The site on this Staphylococcus ABC transporter ATP-binding protein poses a problem of mixed chemistry. Aromatic and aliphatic side chains from a helix and a neighbouring loop lie among charged residues and exposed backbone groups, so a binder has to cover nonpolar surface without stranding polar atoms away from water.

The target sequence is: MLTNINTSFSLNGTSIIVGLNGSGKTTLLNIITTLTKPDFGNVFINNNALGDPNYKKEIFFIPSDFFLPEYMTGEEYFLFVSSIYNQEFINDKNYFYILSELFDIYSFLRNTIETYSYGMKKKLQICIALTIKTNFLLADELTNGLDFEAKILLEHLIKEQEKTRKIILVSHSMDFISKFSDDIRILEKGKLSMYEGNISLLEKYLISKGDLCGKIKIIEQYNNS

The starting design, a helical minibinder of 63 residues, is: SKEEERQYREKLRKQFGIDYDEVLEFFQRKLGYERIPNFDALQALFRNDYEEYERVMGEFMDR

All structures and binding outcomes here come from computed models of the complex, not from measurement. Each mutant is made from the running best and compared with it, and every replacement is in the binder.

In silico, the Q15L mutant's affinity declines relative to the starting design. Binder Gln15, in helix 1, makes only glancing contact with target Phe61, Pro63, Phe66, Phe67 and Tyr77. Leucine might seem suited to such nonpolar neighbours, but the mutant cannot be placed reliably on the target. The amide may be useful near the exposed backbone of this loop, and Gln15 stays.

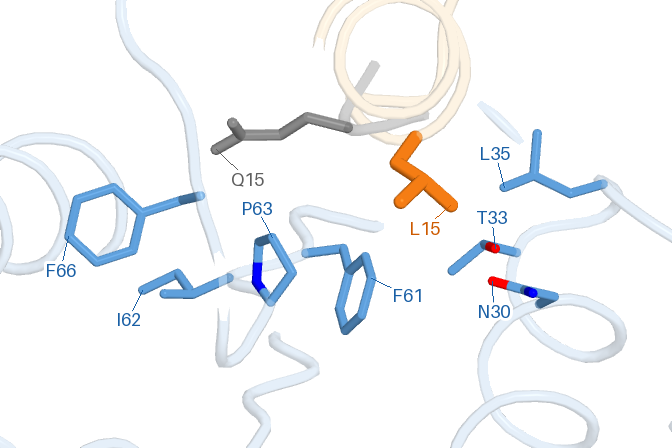
Q15L is shown with target Leu35, Phe61, Pro63 and Phe66, with the old side chain in gray, the new one in orange and target residues in blue. These views use one predicted model apiece and draw its polar contacts as dashes; the text goes by what most predictions agree on, which may be fewer bonds.

The binder with R13E and M57Q is predicted to be a far weaker hit than the running best. Arg13 in helix 1 only grazes target Leu35, whereas Met57 in helix 4 rests against target Ser83. The mutant has no dependable binding geometry, and the effect of the charge reversal cannot be separated from that of making a packing residue polar. Neither replacement is kept.

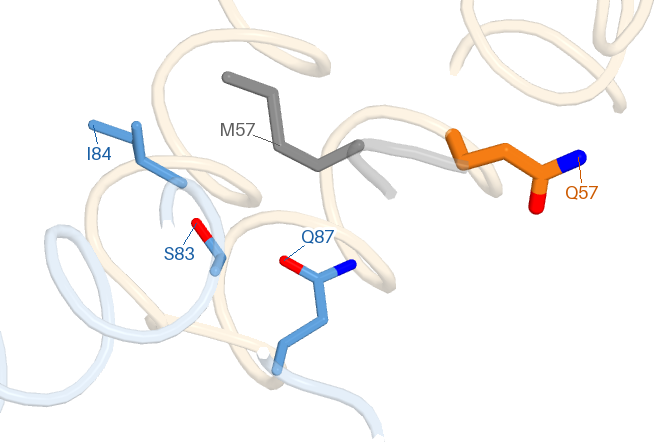
M57Q is laid onto the earlier design's pose beside target Ser83, Ile84 and Gln87.

The computed verdict on F16M is reduced binding. The ring of binder Phe16, in helix 1, lies against target Val81, Ile84 and Tyr85. Methionine is also hydrophobic, yet it gives no convincing complex, which suggests that this patch prefers a broad, rigid ring to a flexible chain. Phe16 is retained.

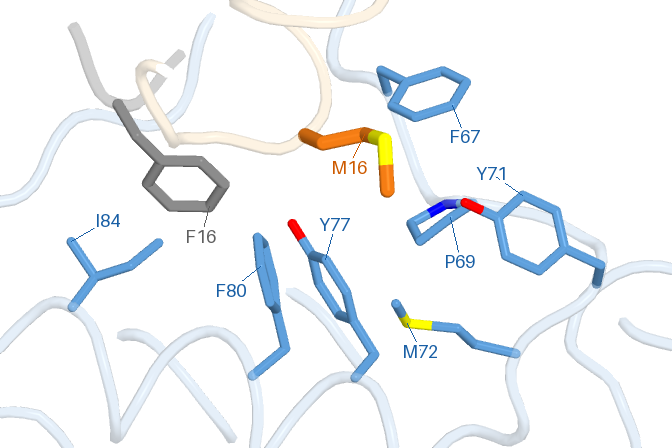
F16M is overlaid on the earlier design's pose with target residues including Tyr77, Phe80 and Ile84.

In silico, the Q43M mutant's affinity improves greatly over the running best. Gln43 in helix 3 lightly touches target Tyr71, and methionine brushes both Tyr71 and Met72. Elsewhere, binder Glu4 and Gln7 gain packing on target Tyr71, Gln7 hydrogen-bonds to the backbone of target Glu70, and binder Tyr8 leaves target Phe67 and Pro69. The methionine's own contacts are too slight to explain so large a gain, which may involve this resettling of helix 1. Q43M is carried forward.

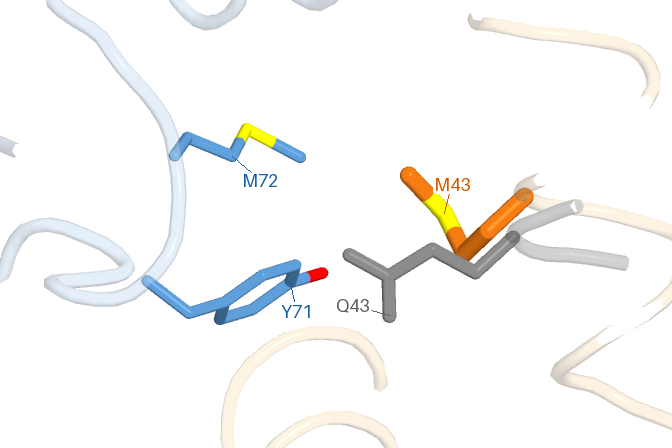
Q43M is shown next to target Tyr71 and Met72.

With M57R, the binder is modelled as a far weaker hit than the new running best. The methionine that lies on target Ser83 gives way to a long, charged side chain, and no trustworthy pose results. A guanidinium group is probably costly to desolvate here. The earlier mutant containing M57Q is consistent with a preference for nonpolar packing, and Met57 stays.

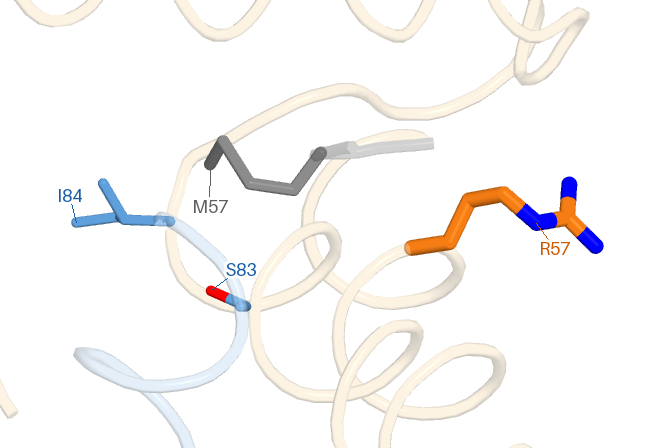
M57R is laid onto the earlier design's pose near target Ser83 and Ile84.

The predicted verdict on L12D is greatly reduced binding. Leu12 in helix 1 packs against target Phe80, whereas aspartate only skims target Phe67 and Tyr77, and the binder shifts. New contacts form, including binder Lys14 on target Leu35 and binder Tyr20 on target Ile84, but binder Glu4 loses target Tyr71, and binder Gln7 loses target Phe67 and Glu70. A carboxylate in the hydrophobic centre probably forces the move, and Leu12 is kept.

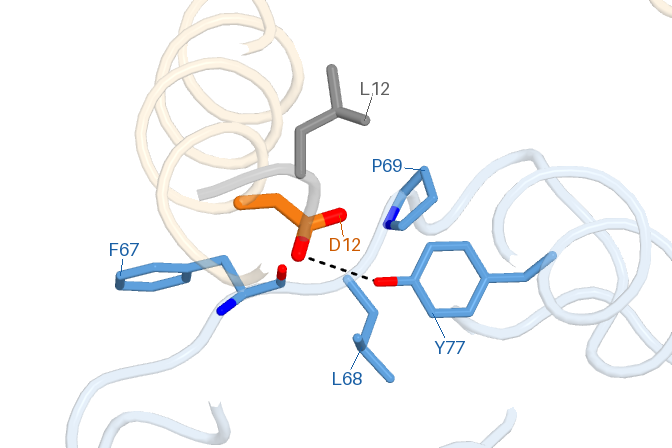
L12D is shown with the old binder laid onto the new pose, beside target Phe67, Leu68, Pro69 and Tyr77.

The computed affinity of the F16S mutant falls far below that of the running best. Binder Phe16 covers target Val81, Ile84 and Tyr85, and its backbone hydrogen-bonds to target Lys56. With serine, the binder's placement becomes uncertain. A small hydroxyl side chain presumably leaves the nonpolar patch uncovered, in keeping with the milder loss for methionine. The replacement is dropped.

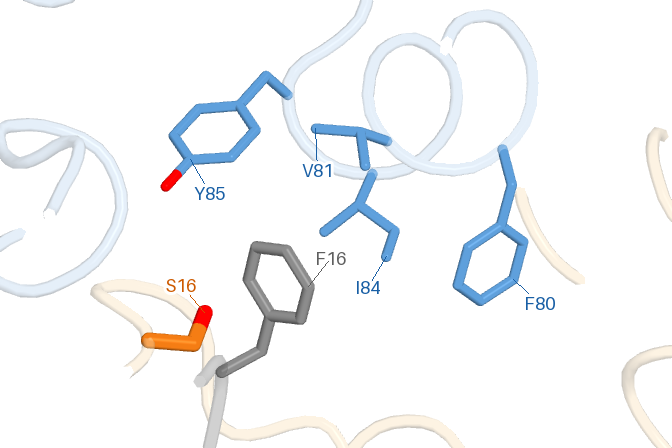
F16S is shown with target Phe80, Val81, Ile84 and Tyr85.

The binder carrying M61Q is expected to be a far weaker hit than the running best. Met61 in helix 4 leans on target Ile84, and the mutant yields no well-defined complex. Glutamine has a similar length, so the likely cause is polarity, as an amide is a poor partner for an aliphatic side chain. Met61 remains.

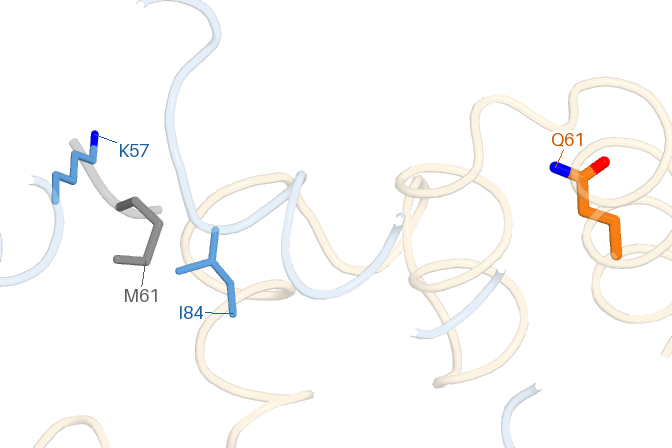
M61Q is overlaid on the earlier design's pose beside target Lys57 and Ile84.

The modelled verdict on K11A with E54K is improved binding. Lys11 in helix 1 contacts target Phe67, Pro69, Tyr77 and Phe80, hydrogen-bonding to Tyr77 and the Phe67 backbone, while alanine keeps only Pro69. In helix 4, Lys54 preserves the glutamate's packing on target Ser83 and adds a hydrogen bond to the backbone of target Gln87. Binder Gln7 gains a bond to the target Tyr71 backbone, and binder Lys14 and Gln15 settle on target Phe67 and Phe66, respectively, although Gln15 loses a bond to the target Phe61 backbone. Removing a charge from aromatic surroundings may help, but this mutant isolates neither replacement. Both are carried forward.

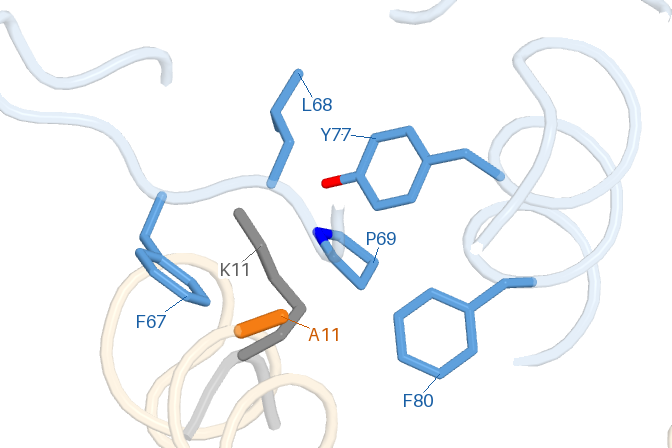
K11A is shown among target Phe67, Leu68, Pro69, Tyr77 and Phe80.

In silico, the mutant with E4R and Y50F has an affinity on par with the running best. Position 4, in helix 1, packs against target Tyr71 with either charge. In helix 4, Phe50 still lies on target Leu79 and Ser83, but lacks the tyrosine's hydrogen bonds to their backbones and its contact with target Phe89. Unless the two effects cancel, the ring seems to matter more than the hydroxyl. Neither replacement is adopted.

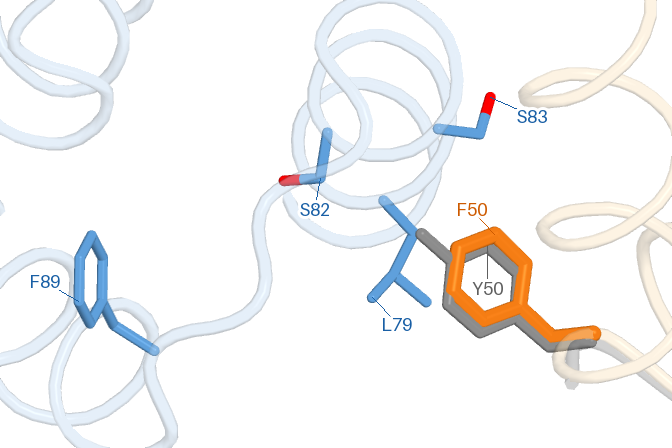
Y50F is shown with target Leu79, Ser82, Ser83 and Phe89.

The binder with Y53F is predicted to be a hit comparable to the running best. Either ring at this helix 4 position rests on target Ser83, so the hydroxyl appears dispensable. Binder Gln7 loses its contact with target Pro69 at no evident cost, and the running best is unchanged.

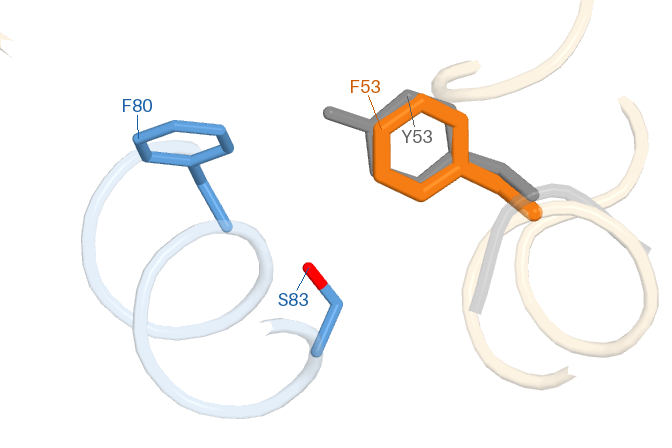
Y53F is shown beside target Phe80 and Ser83.

For M61N, the computed verdict is sharply reduced binding. Asparagine trades the methionine's packing on target Ile84 for hydrogen bonds to the backbones of target Ser83 and Ile84, and its own backbone bonds to target Lys57. Helix 1 gains some contacts, but binder Gln7 loses its packing on target Pro69 and its bonds to the Glu70 and Tyr71 backbones. Taken with M61Q, this suggests that polar contacts do not repay the loss of nonpolar cover on target Ile84. Met61 is kept.

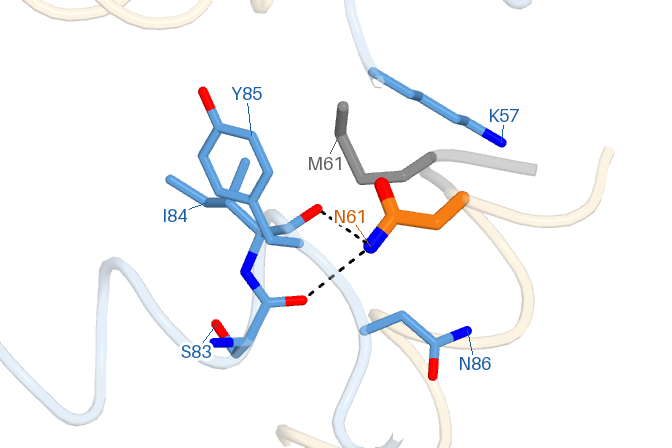
M61N is shown with target Lys57, Ser83, Ile84, Tyr85 and Asn86.

The modelled affinity of the E4D mutant is level with that of the running best. The shorter acid still reaches target Tyr71, as glutamate and arginine do, so this contact seems to demand no particular length or charge. Glu4 stays.

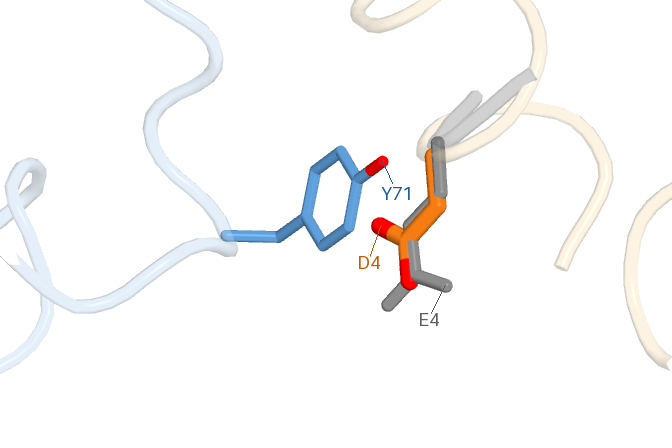
E4D is shown next to target Tyr71.

With K54A, the binder is a comparable hit to the running best in the predictions. Alanine retains the contact with target Ser83 and gives up the hydrogen bond to the target Gln87 backbone. That bond therefore seems to add little, which points indirectly to K11A as the more useful half of the earlier pair. K54A is not carried forward.

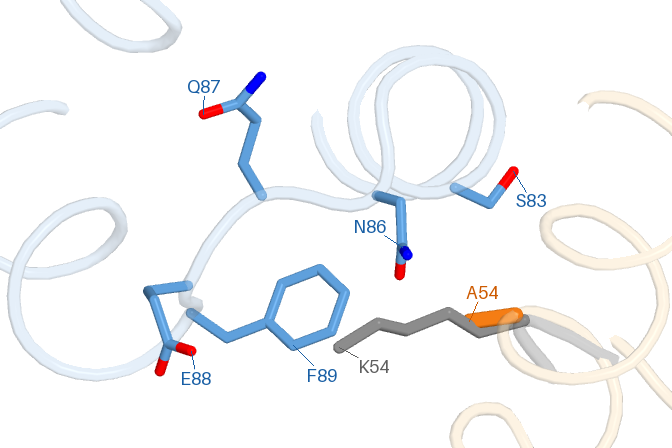
K54A is shown with target Ser83, Asn86, Gln87, Glu88 and Phe89.

The predicted verdict on F16V with R47V is much reduced binding. The mutant lacks both the ring that covers target Val81, Ile84 and Tyr85 and the helix 3 arginine that forms a salt bridge with target Glu76, and it finds no reliable placement. The other replacements of Phe16 make the missing ring a plausible cause, but the share due to R47V is unknown. Both are discarded.

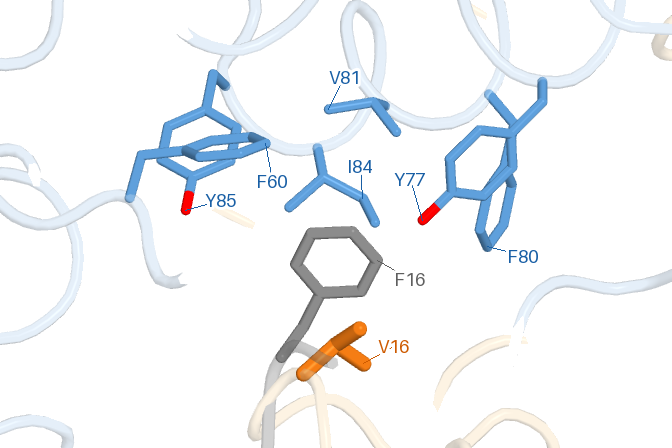
F16V is laid onto the earlier design's pose with target residues including Phe80, Val81, Ile84 and Tyr85.

In silico, the mutant with M43Q and K54A roughly matches the running best in affinity. The restored Gln43 now packs against target Tyr71 and hydrogen-bonds to it, while binder Ala54 touches target Ser83 and Gln87 and bonds to the latter through its own backbone. Since K54A alone is neutral, the large earlier advantage of Met43 appears to depend on context, perhaps because glutamine is better seated in this background. The running best keeps Met43 and Lys54.

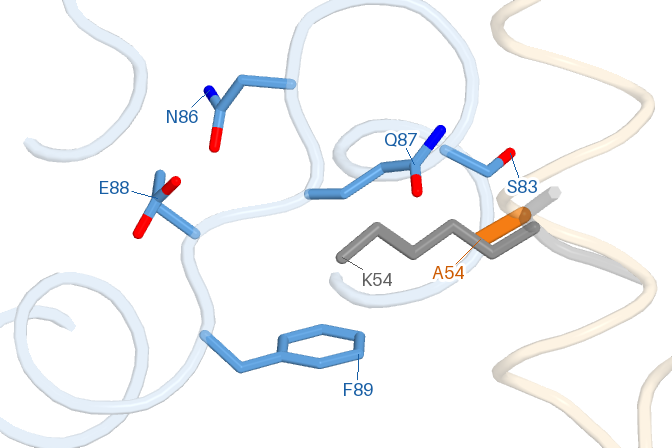
K54A, here paired with M43Q, is shown near target Ser83, Gln87 and Phe89.

The binder bearing Y8F and F46L is computed to be about as strong a hit as the running best. In helix 1, Phe8 keeps the tyrosine's contacts with target Met72 and Phe80 and adds Tyr71. In helix 3, Leu46 holds target Phe80 but no longer reaches Glu76 or Leu79. Binder Phe39 gains contact with target Tyr71, and binder Gln7 leaves target Pro69. Continued hydrophobic cover of target Phe80 may explain the tolerance. The pair is not retained.

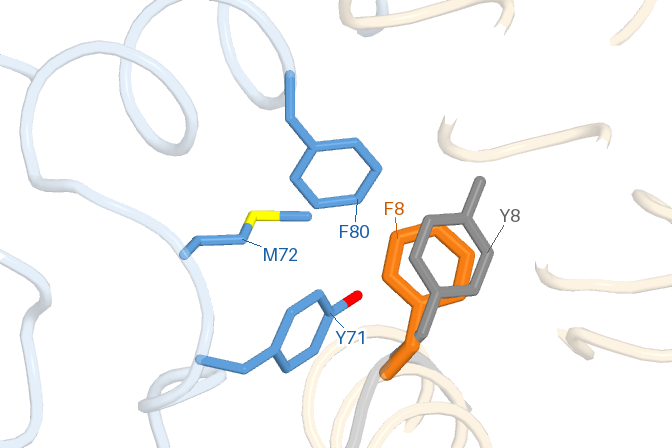
Y8F is shown with target Tyr71, Met72 and Phe80.

The modelled verdict on F39Y with K54S is essentially unchanged binding. Phe39 in helix 3 scarcely meets target Tyr71, whereas tyrosine hydrogen-bonds to it. Binder Ser54 stays on target Ser83 without the bond to Gln87, and binder Gln7 loses its contact with target Pro69 and its bond to the Tyr71 backbone. These exchanges are probably minor or offsetting, and neither replacement is kept.

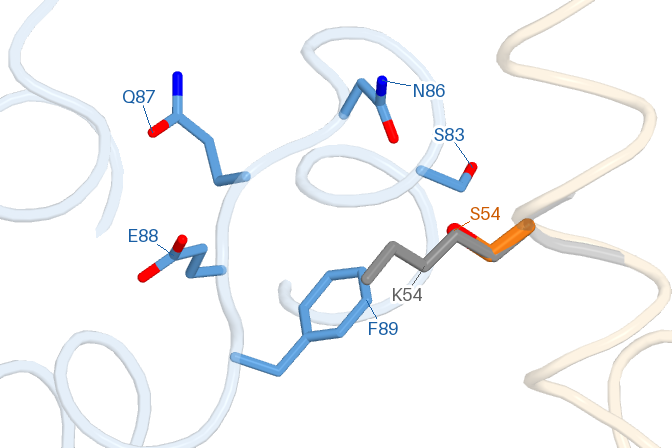
K54S is shown beside target Ser83, Asn86, Gln87, Glu88 and Phe89.

The best design overall carries K11A, Q43M and E54K. Its interface is modelled with confidence, and it is predicted to bind far better than the starting design.

Its sequence is: SKEEERQYREALRKQFGIDYDEVLEFFQRKLGYERIPNFDALMALFRNDYEEYKRVMGEFMDR

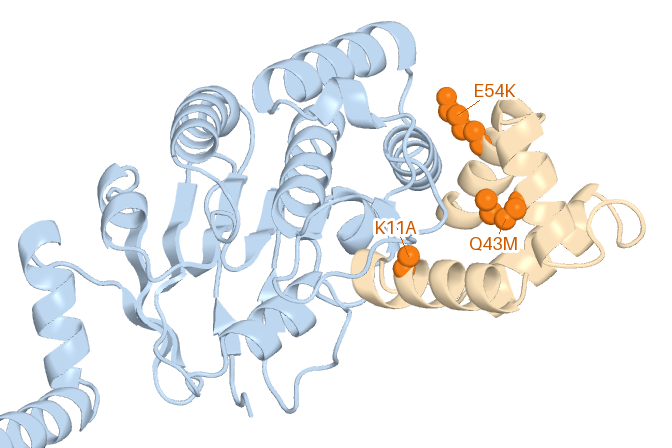
The whole final complex is shown with the target in pale blue, the binder in pale orange and the side chains that differ from the start as orange spheres.

The predictions favor a binder that lays nonpolar side chains along the target helix from Leu79 to Tyr85. The clearest preferences are an aromatic ring at binder position 16 against target Val81, Ile84 and Tyr85, leucine at 12 against target Phe80, and methionines at 57 and 61 over target Ser83 and Ile84. Binder positions 8, 46, 50 and 53 extend this surface and accept the conservative hydrophobic replacements tried. Along the target loop from Pro63 to Met72, the models favor glutamine at binder position 15, where it bonds to the target Phe67 backbone and Gln125, and probably a small, uncharged residue at 11. Methionine at 43 helps greatly in one background and is about equal to glutamine in another.

Binder Lys14, Arg47 and Asp62 form salt bridges with target Asp65, Glu76 and Lys57, respectively, although none is tested alone, while binder positions 4 and 54 tolerate varied side chains. The changes to avoid, according to the predictions, are loss of the ring at 16, leucine at 15, a charge at 12 or 57, and an amide at 61, even one that makes new hydrogen bonds.